# Fitting an antibody Fv to a DUF3237 protein

The starting design is a 239-residue antibody Fv that sits with its heavy CDR3 along a loop near the N-terminus of its target, a DUF3237 domain-containing protein from Actinomycetes. None of these binders has been made or tested; all structures and binding effects are predictions.

Target: MTLIETRNDVLMLVGREDFTPPRSFGGASATATHDCVAFAVGEGPVTVELTPVAAGGLQPLGEFVIEAEGLLSLRDVWNKEYDAAGVTPGLTRVAVLGDDPDAPTHVALVFSAAD

Starting design: VH: EVQLVESGGGLVQPGGSLRLSCAASGFTISNHIMNWVRQAPGKGLEWVGEIGISTNEITTHYAESVKGRFTISRDDSKNSLYLQMNSLKTEDTAVYYCARSAFNSIYRKNKKNPSDPWGQGTTVTVSS VL: DIVMTQTPLSLSVTPGQPASISCKSSQSLEGFFGLNVLNWVLQKPGQSPQRLIYEASNRDSGVPDRFSGSGSGTDFTLKISRVEAEDVGVYYCMQDVNEWTFGQGTKLEIK

Modelled complex:
Amino acid sequence: MTLIETRNDVLMLVGREDFTPPRSFGGASATATHDCVAFAVGEGPVTVELTPVAAGGLQPLGEFVIEAEGLLSLRDVWNKEYDAAGVTPGLTRVAVLGDDPDAPTHVALVFSAAD
Amino acid sequence: EVQLVESGGGLVQPGGSLRLSCAASGFTISNHIMNWVRQAPGKGLEWVGEIGISTNEITTHYAESVKGRFTISRDDSKNSLYLQMNSLKTEDTAVYYCARSAFNSIYRKNKKNPSDPWGQGTTVTVSS
Amino acid sequence: DIVMTQTPLSLSVTPGQPASISCKSSQSLEGFFGLNVLNWVLQKPGQSPQRLIYEASNRDSGVPDRFSGSGSGTDFTLKISRVEAEDVGVYYCMQDVNEWTFGQGTKLEIK
């Protein structure tokens, strides 16, 4: 569980160092490319859980499959890393859950191997 | 309305100490990165330091010219920012301002960005 | 430290004429999603600084539309389409990527 002092309203979970961020959110508060999940966050301190275990009490904001090279890395828009988790290389499912549909201050990033 | 009001400036001898205050209203200071900036007479703006919003660990950063002599703190219950200045030098003579770092809205571009005003400043004079 | 360099350091402008101020940073101020954290600040004579432009090109509330900011990465420009007497003061660019740094300032005077 990581507490982040946000300077803007977007964080990313990336599967590899040479990732492609999404170009826009397309009306959703979470979106992805083939190797990056981007999600909106609220103003103030934000708690982010990067976990393989299902989270309770949070509403789903999106579910994505991204390619990972053995690591998922939580980053801001200047590419600063806040947390990381080891994963099997290949496709990883990521569920984004939050305490608010548009400006969450508690986010869970629940990852699992994709079939 | 967002407001910042600095106070505590005055005349002090070299080697002395002074504590500045910054009272905030219209927003909750604990949710923002806050800065001190100074301006020596006839000179440009100079960043002094910042204090972060971390609830578990307070992060601070200082300009090299003040590191080890100045300390930034906050009191969230009073919605106030402080600058403790020790071992003052004549080159610390300046008007001191507090200011809030902006929060940049990438996703919520349609939301109005509130004003980020500077305070009126408080004058510190370090002279024998 | 990110060094901010302004040119010119001084401008003398006839009222109604345009003015342009350049700001260059020693490293890119651009984050992902096209975010450029470059601000323009005006300090009028005898007053505290006030923000004019944030994120390179967004006017702050109450700033007249004759002020415009542009640029990205390392090169930024503030333009005043028609200078008025109230525009007199010192203009600073500054970055808010990390520990704030300011340009040297550009003093704008009326001719």
């Amino acid at each position: 569980m990581t507490l982040i002092e946000t300077r803007n309203d977007v964080l990313m979970l990336v599967g590899r160092e040479d990732f492609t961020p999404p170009r826009s959110f397309g009306g959703a508060s979470a979106t992805a490319t083939h190797d990056c999940v981007a999600f909106a966050v609220g103003e103030g301190p934000v708690t982010v859980e990067l976990t393989p275990v299902a989270a309770g009490g949070l509403q789903p904001l999106g579910e994505f499959v991204i390619e990972a090279e053995g690591l998922l890395s939580l980053r801001d828009v200047w590419n600063k890393e806040y947390d990381a988790a080891g994963v099997t290389p290949g496709l990883t499912r990521v569920a984004v859950l939050g305490d608010d549909p548009d400006a969450p201050t508690h986010v869970a990033l629940v990852f699992s191997a994709a079939d | 309305e967002v407001q910042l009001v600095e106070s505590g400036g005055g005349l002090v001898q070299p080697g002395g100490s002074l504590r500045l205050s910054c009272a905030a209203s219209g927003f909750t200071i604990s949710n923002h990165i806050m800065n001190w900036v100074r301006q020596a007479p006839g000179k440009g703006l100079e960043w002094v330091g910042e204090i972060g919003i971390s609830t578990n660990e307070i992060t601070t950063h200082y300009a090299e010219s003040v590191k080890g002599r100045f300390t930034i703190s906050r009191d969230d219950s009073k919605n106030s920012l402080y600058l403790q200045m020790n071992s003052l030098k004549t080159e610390d003579t300046a008007v001191y301002y507090c200011a809030r770092s902006a929060f940049n809205s990438i996703y919520r571009k349609n939301k109005k960005n509130p004003s980020d005003p500077w305070g009126q400043g408080t004058t510190v004079t370090v002279s024998s | 430290d990110i060094v901010m360099t302004q040119t010119p350091l001084s401008l003398s402008v006839t009222p109604g004429q345009p003015a342009s101020i350049s700001c260059k940073s020693s490293q890119s101020l651009e984050g992902f999603f096209g975010l450029n954290v470059l601000n323009w600040v005006l300090q009028k004579p005898g007053q505290s600084p006030q923000r004019l432009i944030y994120e390179a090109s967004n006017r702050d509330s109450g700033v007249p539309d004759r002020f415009s900011g542009s640029g990205s990465g390392t090169d930024f420009t503030l333009k005043i389409s028609r200078v008025e007497a109230e525009d007199v003061g010192v203009y600073y660019c500054m970055q808010d990527v990390n520990e704030w740094t300011f340009g040297q300032g550009t003093k704008l005077e009326i001719k």

Binder residues are marked heavy or light, and unmarked residues belong to the target. Numbering runs sequentially along each chain, not by an antibody scheme.

Heavy CDR3 makes backbone hydrogen bonds to R7 and D9, while heavy E50 and heavy R108 form salt bridges with those two residues, respectively. Heavy CDR2 lies by L3, E5 and P45. Light CDR1 covers a hydrophobic patch that includes M12, V77 and W78.

## The central loop and the hydrophobic patch

Problem: Heavy F103 rests against T6 through D9 and against E43, and heavy N104 pairs its backbone with R7 and D9. What does heavy F103H/N104H do?

Solution: It gives a predicted gain, and this mutant becomes the parent, the design on which further changes are made. Heavy H103 adds hydrogen bonds to T6 and the N8 backbone; heavy H104 keeps the pairing and touches N8. A polar ring probably suits this polar loop, though either change could be responsible.

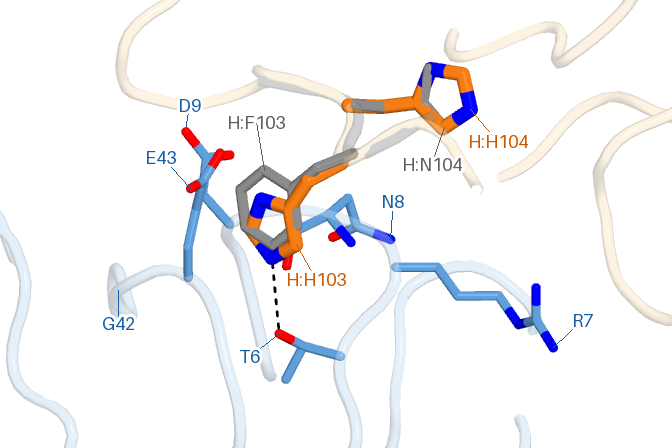
Heavy F103H/N104H beside T6, R7, N8, D9 and E43, with old side chains gray, new ones orange and target residues blue. These views use one predicted model apiece and draw its polar contacts as dashes; the text counts only contacts that most of the models share.

Problem: Heavy H104 lies along R7, N8 and D9, while heavy S105 only grazes D9. How does heavy H104L/S105L fare?

Solution: Predicted affinity is far lower, so the parent stays. The backbone pairing survives, and heavy L105 now presses against D9. Crowding a carboxylate with hydrocarbon may be costly, as may losing the histidine.

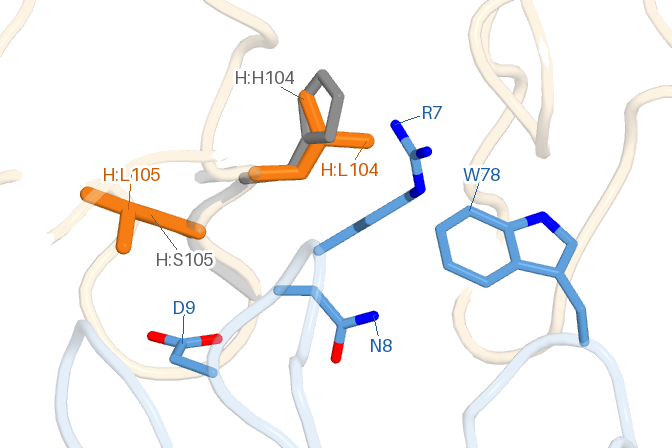
Heavy H104L/S105L with R7, N8, D9 and W78.

Problem: Light F32 nestles among M12, F19, P21, V77 and N79, and light F33 meets V10, M12, P22 and V77. What follows from light F32W/F33K?

Solution: The mutant ranks far lower and is dropped. Its pose is too uncertain to read contacts from. Tryptophan may be too bulky here, or lysine's charge may be unwelcome on a hydrophobic surface.

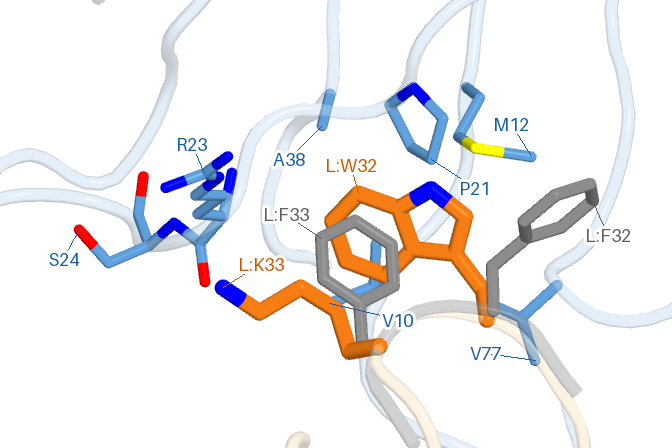
Light F32W/F33K laid onto the parent's pose, near V10, M12, P21 and V77.

## The rim of the interface

Problem: Heavy D116, in CDR3, has no lasting contact with the target. Does heavy D116V matter?

Solution: The ranking hardly moves, and the parent is kept. Valine makes no steady contact either, which probably explains the indifference.

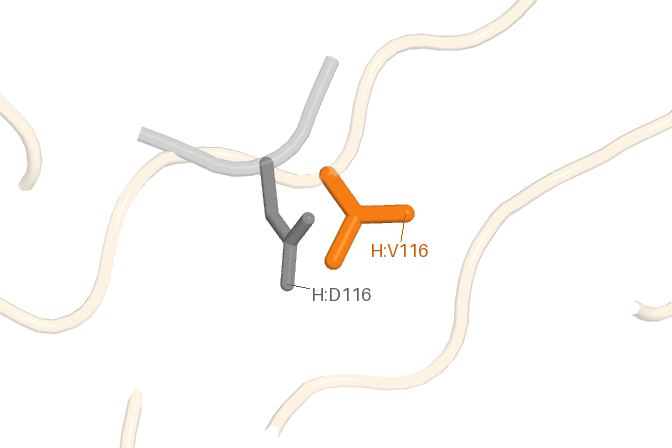
Heavy D116V, with no target residue near enough to draw.

Problem: In the parent, heavy T55 of CDR2 leans on P45. What is the effect of heavy T55L?

Solution: Predicted affinity is about the same, and the change is not kept. Heavy L55 pairs its backbone with L3 and touches Y82, while heavy I53 trades G44 and P45 for L3. The new contacts may simply offset the lost ones.

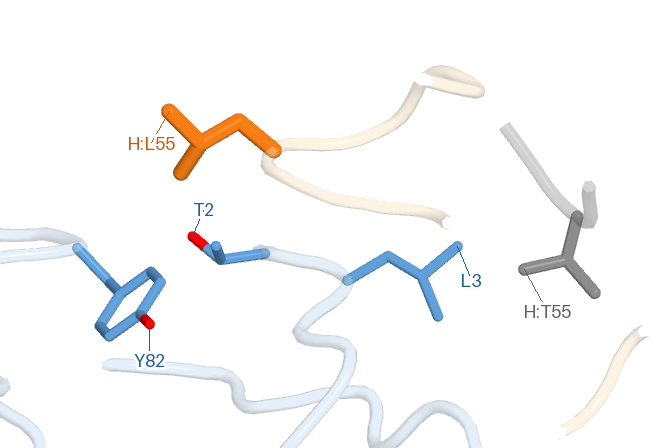
Heavy T55L near T2, L3 and Y82, with the parent laid onto the new pose.

## Around D9 and V77

Problem: Heavy Y107 lies against F25, A28, S29 and A40 and hydrogen-bonds to D102; light N58 has no steady partner on the target. Where does heavy Y107R/light N58K rank?

Solution: It comes out roughly level with the parent, which stays. Heavy R107 retains F25 and A40 and forms a salt bridge with D102, heavy K111 gains one with E43, and light K58 remains unengaged. Arginine's long chain may substitute for the ring, but the added salt bridges bring no evident net benefit.

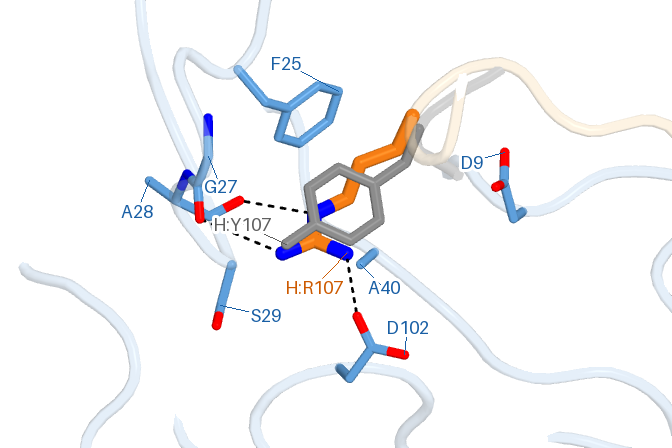
Heavy Y107R among D9, F25, G27, A28, A40 and D102.

Problem: Heavy H104 touches N8, and heavy Y107 reaches from F25 to D102. What happens with heavy H104N/Y107H?

Solution: This mutant is expected to be a weaker binder and is set aside. Heavy N104 adds hydrogen bonds to N8 and the R7 backbone, but heavy H107 no longer reaches S29 or D102. The smaller ring may fill its site less well, although undoing heavy H104 could also contribute.

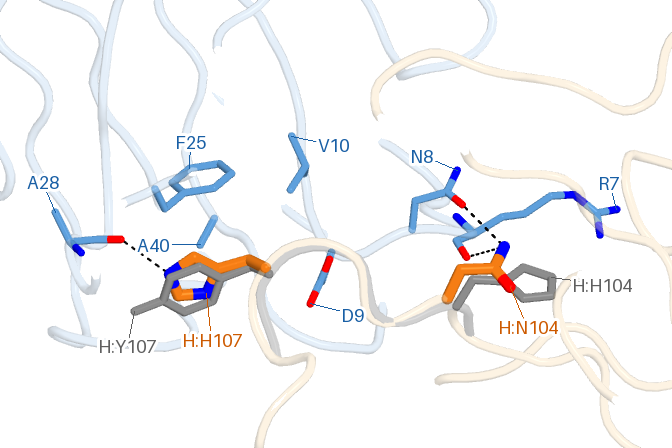
Heavy H104N/Y107H with R7, N8, D9, F25, A28 and A40.

Problem: Heavy E50 forms a salt bridge with R7, and light F32 sits on the patch around M12 and V77. How does heavy E50Y/light F32M compare?

Solution: The predicted loss is large, and neither change is kept. Heavy Y50 offers R7 only a neutral hydrogen bond, while light M32 touches the same residues as the phenylalanine. The missing charge pair is a plausible cause, though flexible methionine may also fit less snugly than a ring.

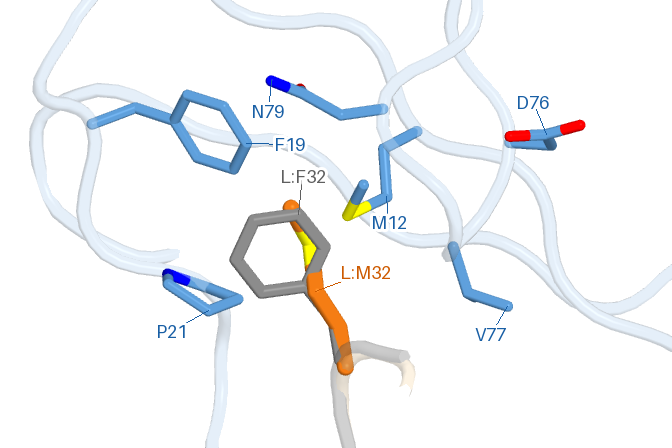
Light F32M against M12, F19, P21, V77 and N79.

Problem: Heavy Y107 hydrogen-bonds to D102, and light F33 covers V10, M12, P22 and V77. What comes of heavy Y107F/light F33L?

Solution: The pair is expected to reduce affinity, so the parent stands. Heavy F107 keeps the ring's packing without the bond to D102, and light L33 merely brushes its neighbours. Either the lost bond or the looser hydrophobic fit could explain this.

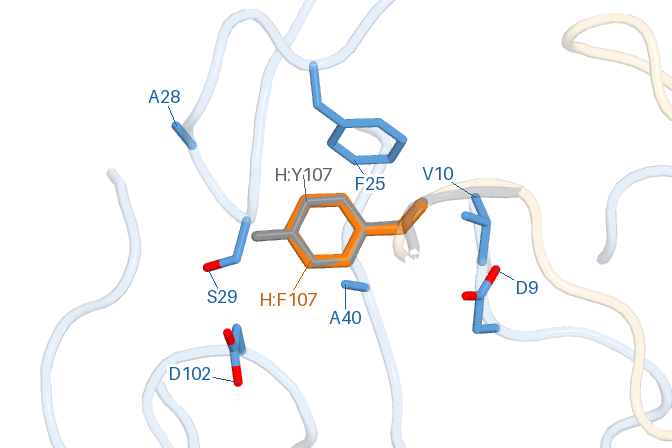
Heavy Y107F beside F25, A28, S29, A40 and D102.

Problem: Heavy I106 fits against N8, V10 and V77, and its backbone hydrogen-bonds to D9. What does heavy I106P do?

Solution: It ranks much lower and is discarded. Heavy P106 loses V77 and the bond to D9, and the contacts of heavy Y107 and heavy R108 shift. Proline has no backbone NH to donate, and its rigidity probably distorts the loop.

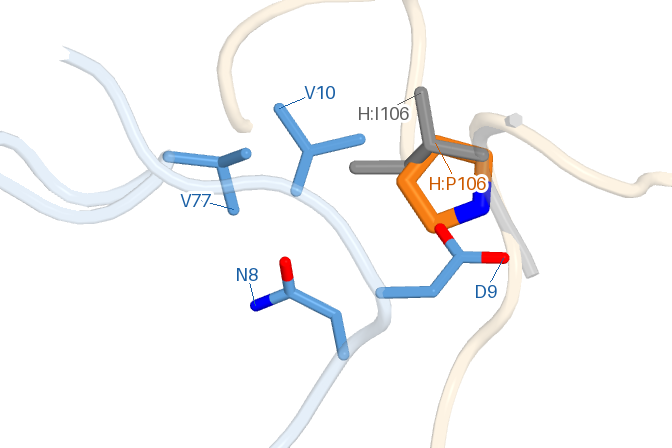
Heavy I106P with N8, D9, V10 and V77.

Problem: Heavy N113 makes no steady target contact, and light G31 skims V77 and W78. How does heavy N113R/light G31A fare?

Solution: The mutant is expected to be a stronger binder and becomes the parent. Light A31 settles against V77 and W78, and heavy I33 picks up E5, while heavy R113 finds no steady partner. The added methyl may fill a small gap, but arginine could also help through longer-range attraction to this acidic surface.

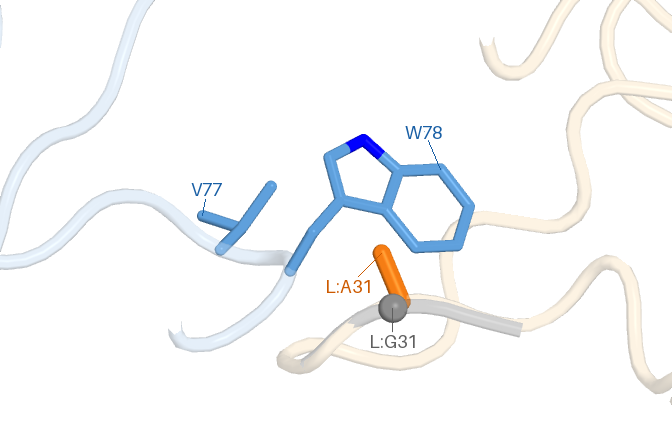
Light G31A next to V77 and W78.

Problem: Heavy I106 contacts N8, V10 and V77, while light N98, in CDR3, scarcely reaches R7. What is the result of heavy I106L/light N98D?

Solution: A large predicted loss leaves the parent in place. Heavy L106 keeps the same partners and light D98 gains a salt bridge with R7, so the contacts do not explain the result. Leucine's different branching or the cost of burying aspartate might.

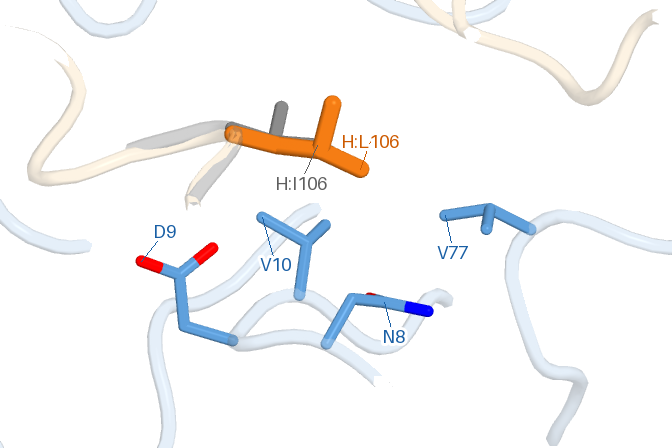
Heavy I106L beside N8, D9, V10 and V77.

## Along heavy CDR3

Problem: Heavy H103 hydrogen-bonds to T6 and N8, and light A31 rests on V77 and W78. What if heavy H103F/light A31G restores their starting residues?

Solution: Predicted affinity is lower, and the parent is retained. Those hydrogen bonds vanish and the light-chain contact loosens, although heavy R113 gains a salt bridge with E43. At least one of heavy H103 and light A31 therefore seems to contribute.

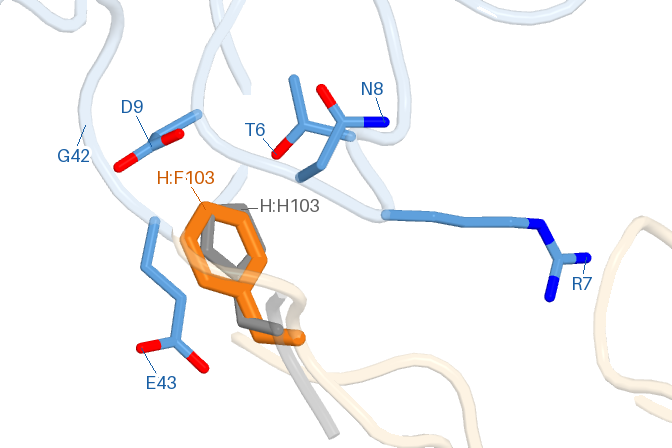
Heavy H103F with T6, R7, N8, D9 and E43.

Problem: Heavy A102 makes only glancing contact with R7. Where does heavy A102L rank?

Solution: It ranks higher and becomes the parent. Leucine still hardly touches R7, so direct contacts do not account for the predicted gain. It may instead brace the loop from within the antibody.

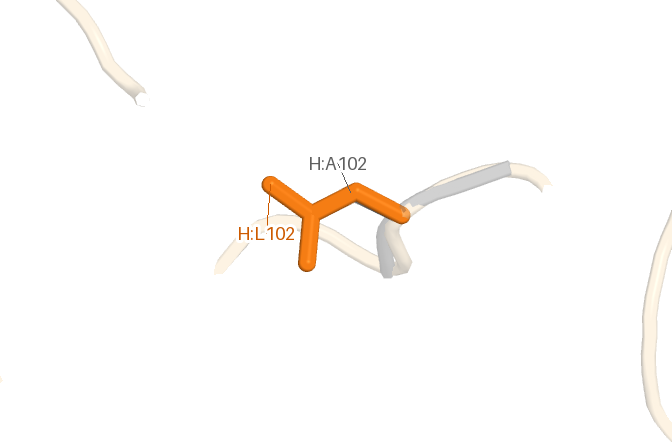
Heavy A102L, with no target residue close enough to show.

Problem: Heavy Y107 still lies against F25, A28, S29 and A40 and bonds to D102. What does heavy Y107F do alone?

Solution: Predicted affinity is essentially unchanged, and tyrosine stays. The ring keeps its packing, so the hydrogen bond to D102 appears dispensable. This points to light F33L as the likely cause of the earlier paired loss, although the parent differs.

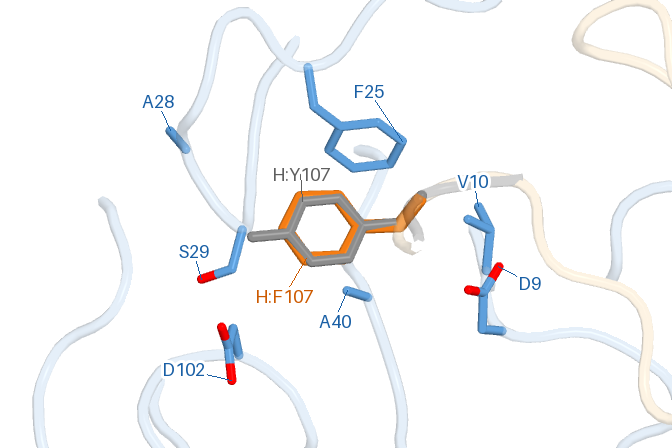
Heavy Y107F among D9, F25, A28, S29, A40 and D102.

Problem: Heavy I33, in CDR1, touches E5 and R7, and heavy I106 meets N8, V10 and V77. What follows from heavy I33Y/I106E?

Solution: These changes are expected to reduce affinity sharply and are dropped. Heavy Y33 adds a hydrogen bond to E5, but heavy E106 loses V10 and puts a negative charge near D9. Repulsion and lost hydrophobic packing are the likelier causes, though the tyrosine is not tested alone.

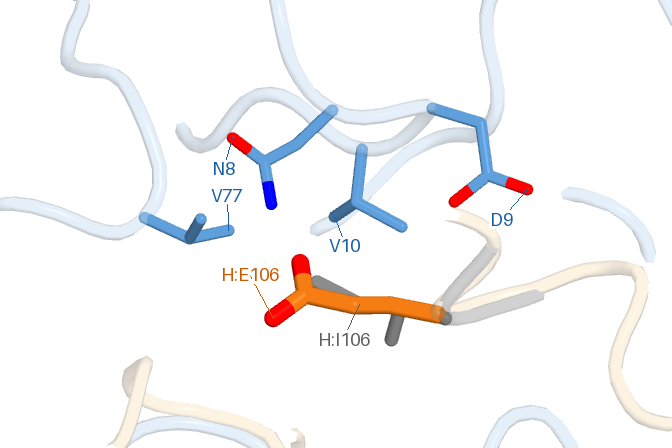
Heavy I106E with N8, D9, V10 and V77.

## The whole interface

The best design carries heavy A102L/F103H/N104H/N113R and light G31A. It ranks far higher than the start, and its interface is predicted with confidence.

Final design: VH: EVQLVESGGGLVQPGGSLRLSCAASGFTISNHIMNWVRQAPGKGLEWVGEIGISTNEITTHYAESVKGRFTISRDDSKNSLYLQMNSLKTEDTAVYYCARSLHHSIYRKNKKRPSDPWGQGTTVTVSS VL: DIVMTQTPLSLSVTPGQPASISCKSSQSLEAFFGLNVLNWVLQKPGQSPQRLIYEASNRDSGVPDRFSGSGSGTDFTLKISRVEAEDVGVYYCMQDVNEWTFGQGTKLEIK

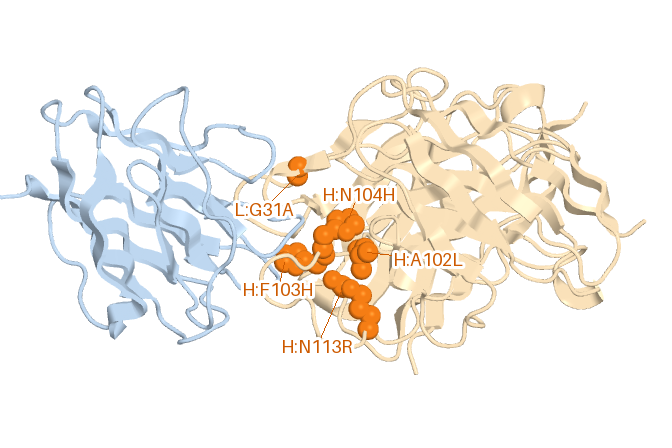
The final complex, with the target pale blue, the binder pale orange and side chains that differ from the start as orange spheres.

The predictions favor a heavy CDR3 whose backbone bonds to R7 and D9, with heavy E50 and heavy R108 supplying the opposite charges. Histidines at heavy 103 and 104 suit this polar loop as a pair, and leucine is preferred to alanine at heavy 102. Heavy 106 is best left as isoleucine: every mutant replacing it ranks far lower, though only proline is tested alone. Heavy 107 appears to accept several large side chains that span F25, A40 and D102.

On the hydrophobic patch, the predictions favor phenylalanines at light 32 and 33, plus alanine at light 31, which arrives together with heavy R113. They argue against proline at heavy 106 and, less certainly because the changes come in pairs, against acid near D9, leucines at heavy 104 and 105, and a smaller or charged side chain at light 33.